The target is an Lrp/AsnC family transcriptional regulator from bacteria.

Target sequence: MTDWATLMRKSIDEFDLKILSALQRLGRTTMSRLADTVGLSSSPCHARVQRLTKDGVLGAFRPEVNLDKLTYSLTVIVPLELKRHEARDFRAFEKILRITPEIVECYAVGGGFDYILKVVTKDVGSFQNLMDNLLENEVGIARYYSYIVTKPIKKFTGFPLEELFSSRDEEQDESA

Starting minibinder sequence: SILEAQIEHAKFMIQYIKDMIKELKEEEARNGPTADIKEQIKFWEDILKFQKRELKLSEEELAQ

All structures and effects on binding described here come from computational prediction, and none from a laboratory measurement.

## Asp46→Ile

Asp46, in the binder's second helix, only grazes the target's Val124. Does Asp46→Ile leave predicted binding better or worse than in the starting design?

Result: Worse. The mutant cannot be placed on the target with confidence, so there are no contacts to explain the predicted loss. Asp46 stays.

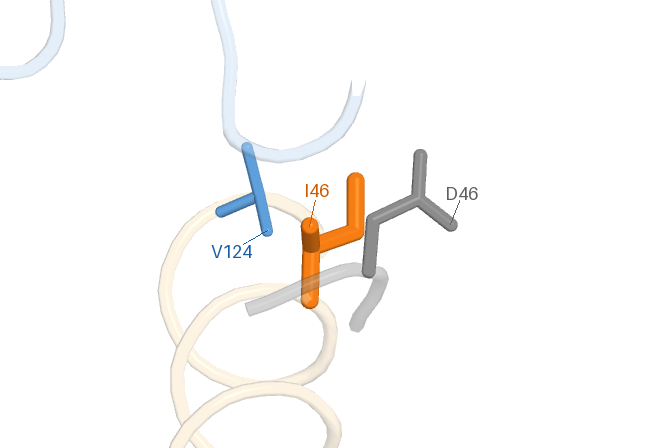
Asp46→Ile beside Val124, with the old side chain gray, the new one orange and the target's residues blue. These views use one predicted model apiece and draw its polar contacts as dashes; the text counts only contacts that most of the models share.

## Ile2→Pro

At the start of the binder's first helix, Ile2 rests against the target's Phe113 and Tyr145. Is binding enhanced by Ile2→Pro?

Result: Yes, predicted binding is enhanced, and this mutant becomes the best design so far. Pro2 meets the same aromatic rings. Proline is usually tolerated in a helix's first turn, and its compact shape may fit here more easily than branched isoleucine.

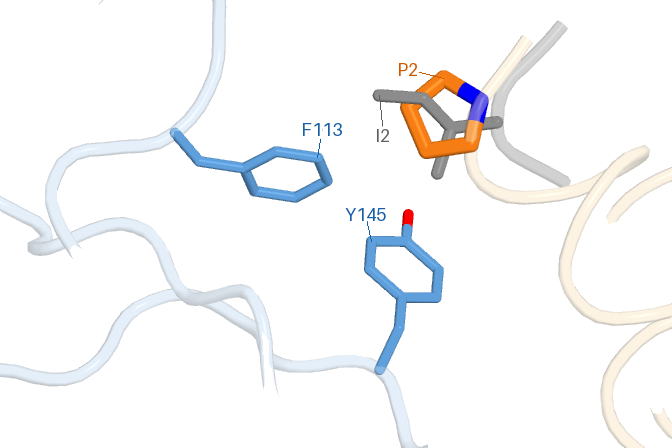
Ile2→Pro beside the target's Phe113 and Tyr145.

## Phe43→His

Phe43, in the binder's second helix, lies against the target's Tyr72, Ser73 and Asp123. Does Phe43→His weaken or strengthen the binder's grip?

Result: It weakens the predicted grip, and Phe43 stays. His43 reaches only Tyr72 of the target. The smaller, more polar ring probably covers this patch less well.

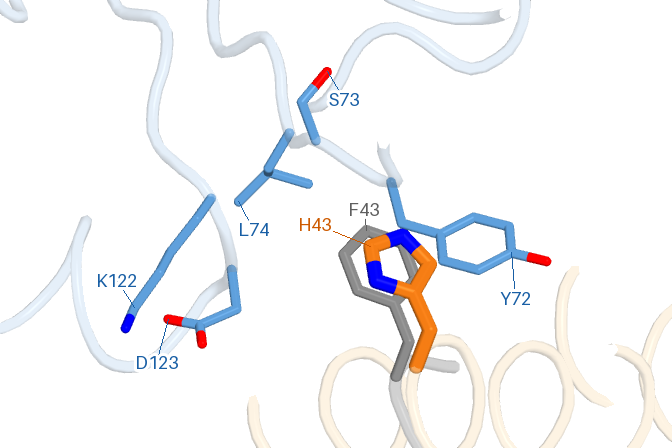
Phe43→His among the target's Tyr72, Ser73, Leu74, Lys122 and Asp123.

## Gln6→Tyr

In the binder's first helix, Gln6 touches the target's Tyr145 and hydrogen-bonds to the backbone of neighbouring Ser146. Does Gln6→Tyr bind better or worse than the best design so far?

Result: Better, by prediction, and the replacement is carried forward. Tyr6 keeps the hydrogen bond and lies along the target's Tyr145, Ser146 and Tyr147. The binder's Leu3 gains a backbone hydrogen bond to target Tyr145 and its Phe50 reaches target Ser146, while its His9 and Gln51 lose their packing against target Ile148. The broad ring likely suits this tyrosine-rich stretch better than a flexible amide does.

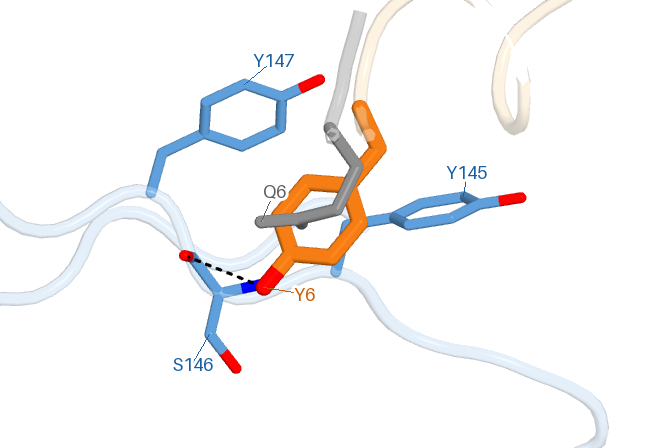
Gln6→Tyr beside the target's Tyr145, Ser146 and Tyr147.

## Tyr6→Trp

The binder's Tyr6 now spans the target's Tyr145, Ser146 and Tyr147. Is binding enhanced by the larger ring of Tyr6→Trp?

Result: No, predicted binding is diminished, so Tyr6 stays. Trp6 touches the target's tyrosines and still hydrogen-bonds to Ser146 between them, but no longer packs against that serine. Target Ile148 also trades contact with the binder's Met13 for contact with its Ile47. The bulkier ring may shift how the helices sit.

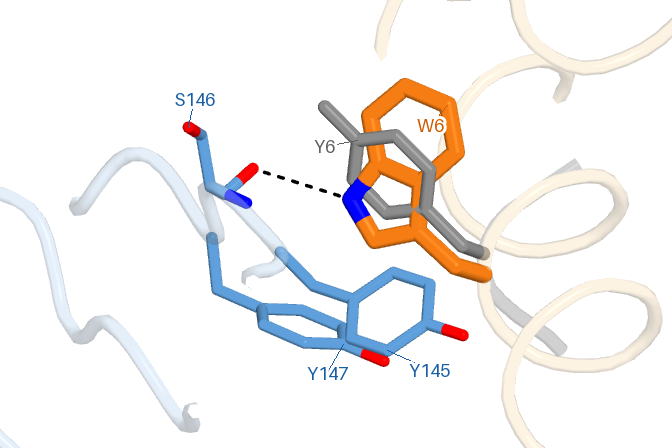
Tyr6→Trp beside the target's Tyr145, Ser146 and Tyr147.

## Asp36→Ala

Early in the binder's second helix, Asp36 hydrogen-bonds to the target's Tyr72. Would you expect Asp36→Ala to weaken or strengthen the grip?

Result: Neither; the modelled grip is essentially unchanged, and Asp36 is retained. Ala36 has no lasting contact with the target. The lost hydrogen bond may be worth little because water can satisfy the same groups.

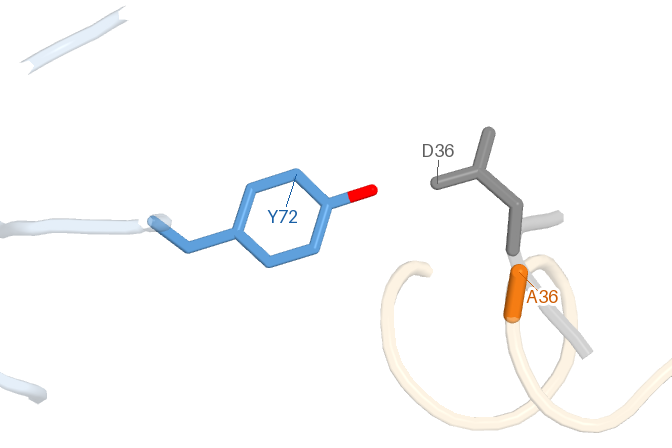
Asp36→Ala beside the target's Tyr72.

## Ala5→Asp

Ala5, in the binder's first helix, just brushes the target's Tyr147. With Ala5→Asp, is the binder predicted to hold the target better or worse than the best design so far?

Result: Neither; predicted binding looks about equal, and Ala5 stays. Asp5 has the same glancing contact. The position seems to lie at the rim of the interface, where a charge can remain in water.

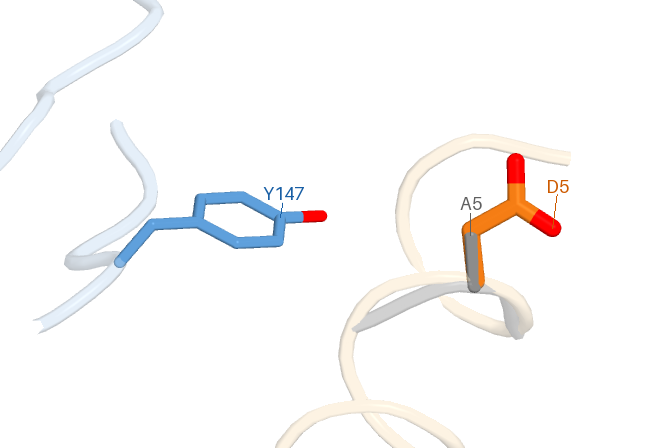
Ala5→Asp beside the target's Tyr147.

## Leu3→Tyr

The binder's Leu3 hydrogen-bonds through its backbone to the target's Tyr145. Does Leu3→Tyr enhance binding?

Result: No, computed binding is diminished, and Leu3 stays. Tyr3 leans on the target's Arg143 and hydrogen-bonds to it, but the backbone bond to Tyr145 is gone. Accommodating the ring may draw the start of the helix out of a more favourable position, so new contacts need not mean a gain.

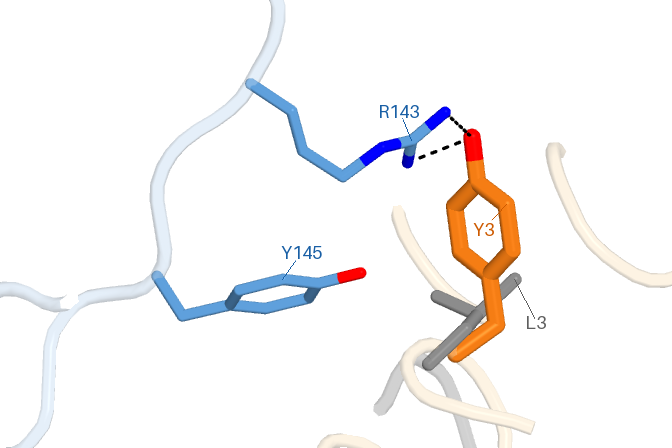
Leu3→Tyr beside the target's Arg143 and Tyr145.

## Met13→Ile

Midway along the binder's first helix, Met13 sits against the target's Ile148 and Thr150. Does Met13→Ile loosen or tighten the grip?

Result: Neither; the predicted grip is much the same, and Met13 is kept. Ile13 holds on to Ile148 but loses Thr150. Meanwhile the binder's His9 regains packing against target Ile148, and its Tyr16 hydrogen-bonds to the backbone of target Thr150. These gains may offset isoleucine's shorter reach.

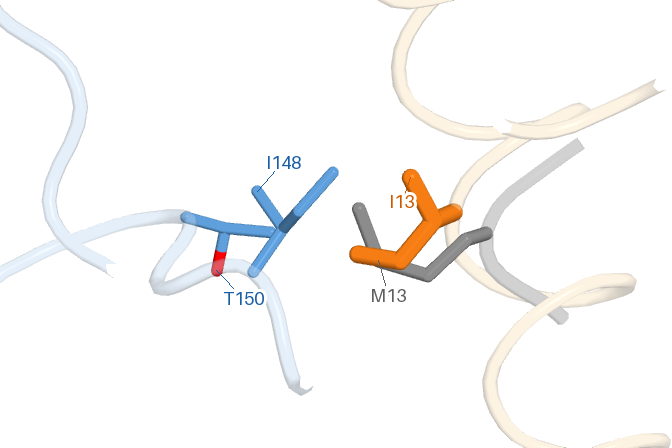
Met13→Ile beside the target's Ile148 and Thr150.

## Met13→Tyr

The same binder methionine bridges the target's Ile148 and Thr150. Is Met13→Tyr better or worse at binding than the best design so far?

Result: Worse, in the prediction, so Met13 stays. Tyr13 touches the same target residues, and the contacts alone do not explain the difference. Since isoleucine is tolerated, the site may prefer an aliphatic side chain to a large ring with a polar tip.

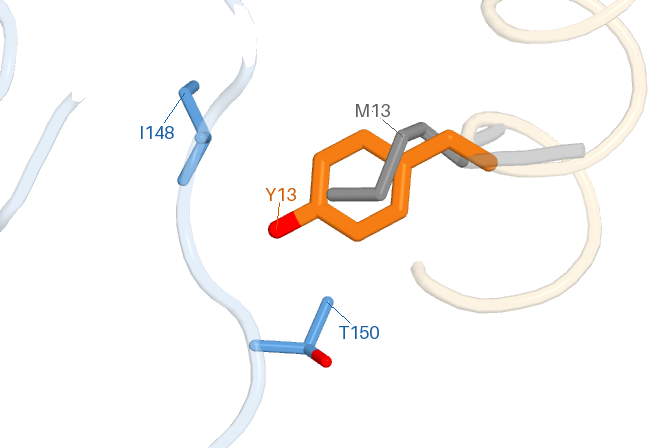
Met13→Tyr beside the target's Ile148 and Thr150.

## Tyr16→Ile

One helical turn further on, the binder's Tyr16 rests on the target's Thr150. Is binding enhanced by Tyr16→Ile?

Result: No, predicted binding is essentially unaltered, and Tyr16 remains. Ile16 makes no persistent contact, and the binder's Met13 loses target Ile148. However, the binder's Trp44 now reaches target Thr150 and its Ile47 reaches target Ile148, so the second helix appears to compensate.

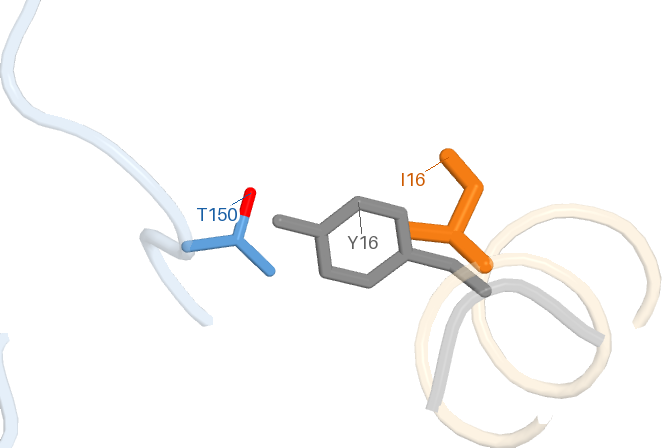
Tyr16→Ile beside the target's Thr150.

## Ile17→Ser

Ile17, in the binder's first helix, has no consistent contact with the target. Does Ile17→Ser weaken or strengthen the grip?

Result: It strengthens the predicted grip, and this mutant becomes the best design so far. Ser17 makes no lasting target contact either, and the binder's Tyr6 loses its hydrogen bond to the backbone of target Ser146. The contacts do not explain the gain, though a smaller residue might let the binder's helices settle differently.

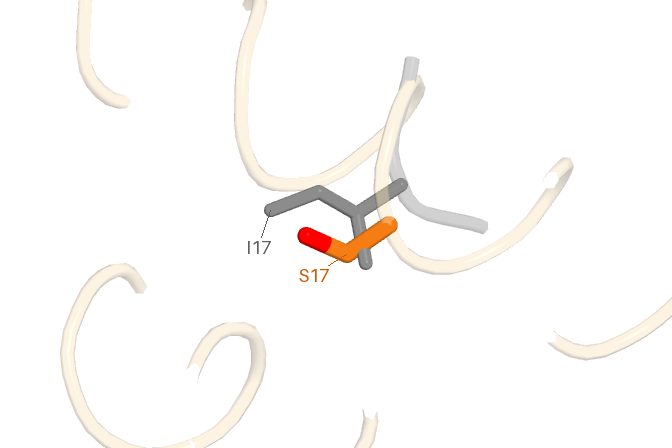
Ile17→Ser, with no target residue close enough to be drawn.

## Asp36→Ser

Return to the binder's Asp36 and its hydrogen bond to the target's Tyr72. Does Asp36→Ser, which keeps a polar group, leave binding better or worse?

Result: Neither; computed binding looks about equal, and Asp36 stays. Ser36 does not hold a target contact, and a salt bridge that the best design so far makes between binder Glu61 and target Arg143 also disappears. As with alanine, the bond to Tyr72 seems dispensable.

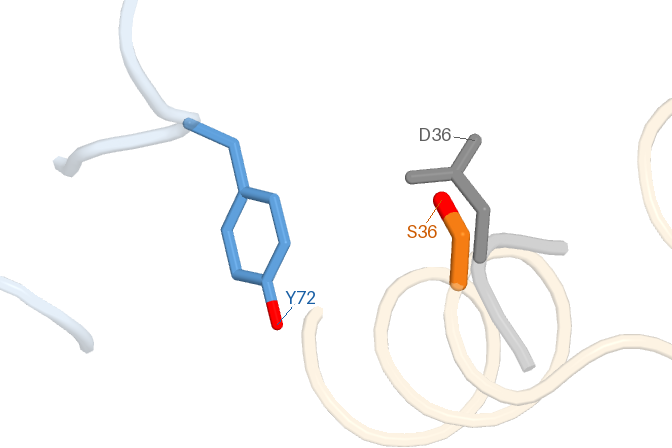
Asp36→Ser beside the target's Tyr72.

## Ile47→Lys

In the middle of the binder's second helix, Ile47 nestles against the target's Leu74 and Val124. Is binding enhanced by Ile47→Lys?

Result: No, predicted binding is greatly diminished, and Ile47 stays. No reliable bound arrangement emerges, so the new contacts are unknown. A likely cause is the cost of taking a charged amino group out of water and setting it against a hydrophobic patch.

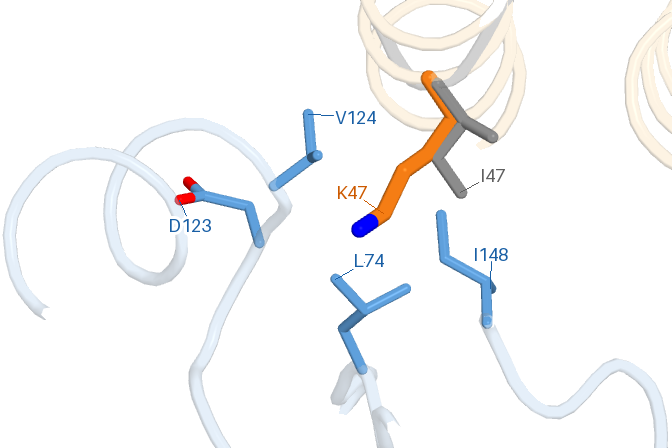
Ile47→Lys, laid onto the earlier design's pose, among the target's Leu74, Asp123, Val124 and Ile148.

## Gln40→Leu

Gln40, in the binder's second helix, both lies against the target's Tyr72 and hydrogen-bonds to it. Would Gln40→Leu weaken or strengthen the grip?

Result: Neither; the expected grip is essentially unchanged, and Gln40 is kept. Leu40 still touches the ring but cannot form the hydrogen bond. Nonpolar contact apparently serves about as well here.

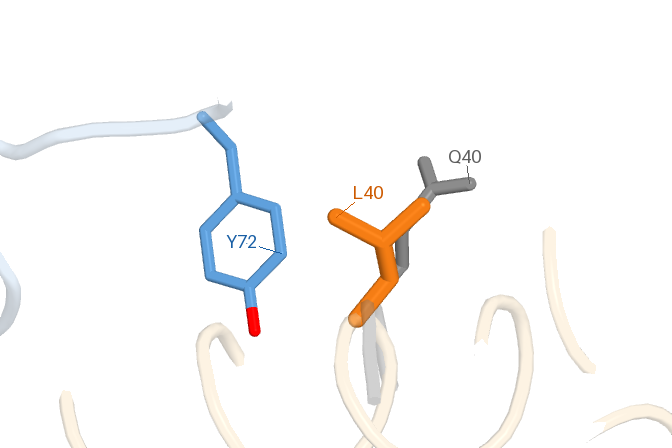
Gln40→Leu beside the target's Tyr72.

## Pro2→Ala

The binder's Pro2 sits against the target's Phe113 and Tyr145. Does Pro2→Ala bind better or worse than the best design so far?

Result: Neither; predicted binding is about equal, and Pro2 stays. Ala2 meets the same rings. This suggests that proline's advantage over isoleucine comes from its small size more than from its constrained backbone.

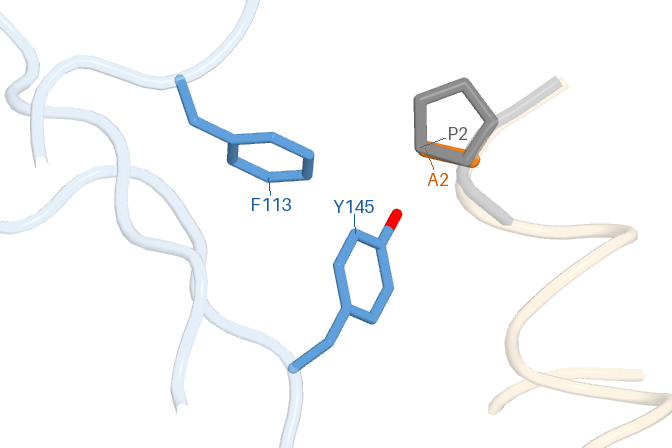
Pro2→Ala beside the target's Phe113 and Tyr145.

## Tyr6→Val

The binder's Tyr6 still covers the target's Tyr145, Ser146 and Tyr147, now without the hydrogen bond to that serine. Does Tyr6→Val enhance binding?

Result: No, modelled binding is sharply diminished, and Tyr6 stays. Val6 touches the target's tyrosines but misses Ser146. The binder's Phe50 loses that serine too, and its Glu61 loses the salt bridge to target Arg143. Valine is probably too short to fill the space, and its branching near the backbone is also unfavourable in a helix.

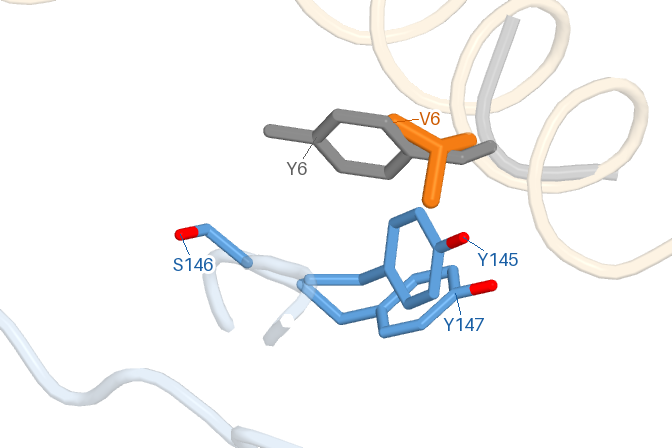
Tyr6→Val beside the target's Tyr145, Ser146 and Tyr147.

## Gln51→Met

Gln51, in the binder's second helix, only skims the target's Ser146 and Ile148. Does Gln51→Met weaken or strengthen the grip?

Result: It strengthens the predicted grip, and the replacement is carried forward. Met51 settles against target Ile148, and the binder's Tyr6 gains a backbone hydrogen bond to target Tyr147. Methionine has a reach similar to glutamine's but is nonpolar, which likely makes it a better partner for isoleucine.

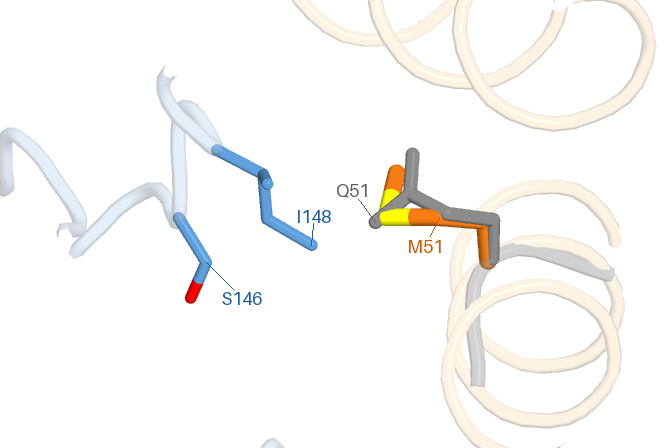
Gln51→Met beside the target's Ser146 and Ile148.

## What this target wants from a binder

The best design of the series carries Ile2→Pro, Gln6→Tyr, Ile17→Ser and Gln51→Met. It is predicted to bind far better than the starting design, and its interface is modelled with confidence.

Final sequence: SPLEAYIEHAKFMIQYSKDMIKELKEEEARNGPTADIKEQIKFWEDILKFMKRELKLSEEELAQ

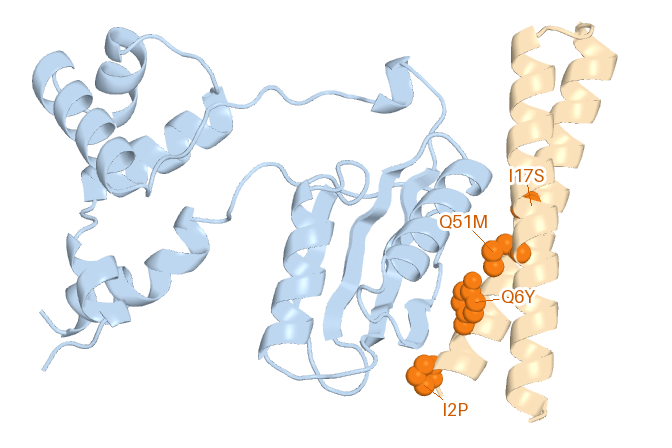
The whole final complex, with the target pale blue, the binder pale orange and the side chains that differ from the start as orange spheres.

On the binder's first helix, the predictions favor tyrosine at position 6, lying along the target from Tyr145 to Tyr147. Glutamine and tryptophan fare worse there, and valine far worse. They also favor a compact proline or alanine at position 2, leucine over tyrosine at 3, and methionine or isoleucine at 13. Serine outranks isoleucine at 17, for reasons the contacts leave open.

On the second helix, they favor a nonpolar face: Phe43 against the target's Ser73, Leu74 and Asp123, Ile47 against its Leu74 and Val124, and Met51 against its Ile148. The binder's Phe50 spreads across the target's Val124, Phe127, Gln128, Ser146 and Ile148, and binder His9 hydrogen-bonds to the backbone of target Ile148, but neither is tested by replacement. Binder positions 5, 16, 36 and 40 tolerate the replacements tried.

The predictions argue most strongly against lysine at binder position 47 and valine at 6. They also disfavor histidine at 43, tyrosine at 3 or 13, and isoleucine in place of Asp46. What they reward is a well-sized aromatic or aliphatic side chain where the target offers a matching surface, since extra bulk or hydrophobicity alone does not reliably help.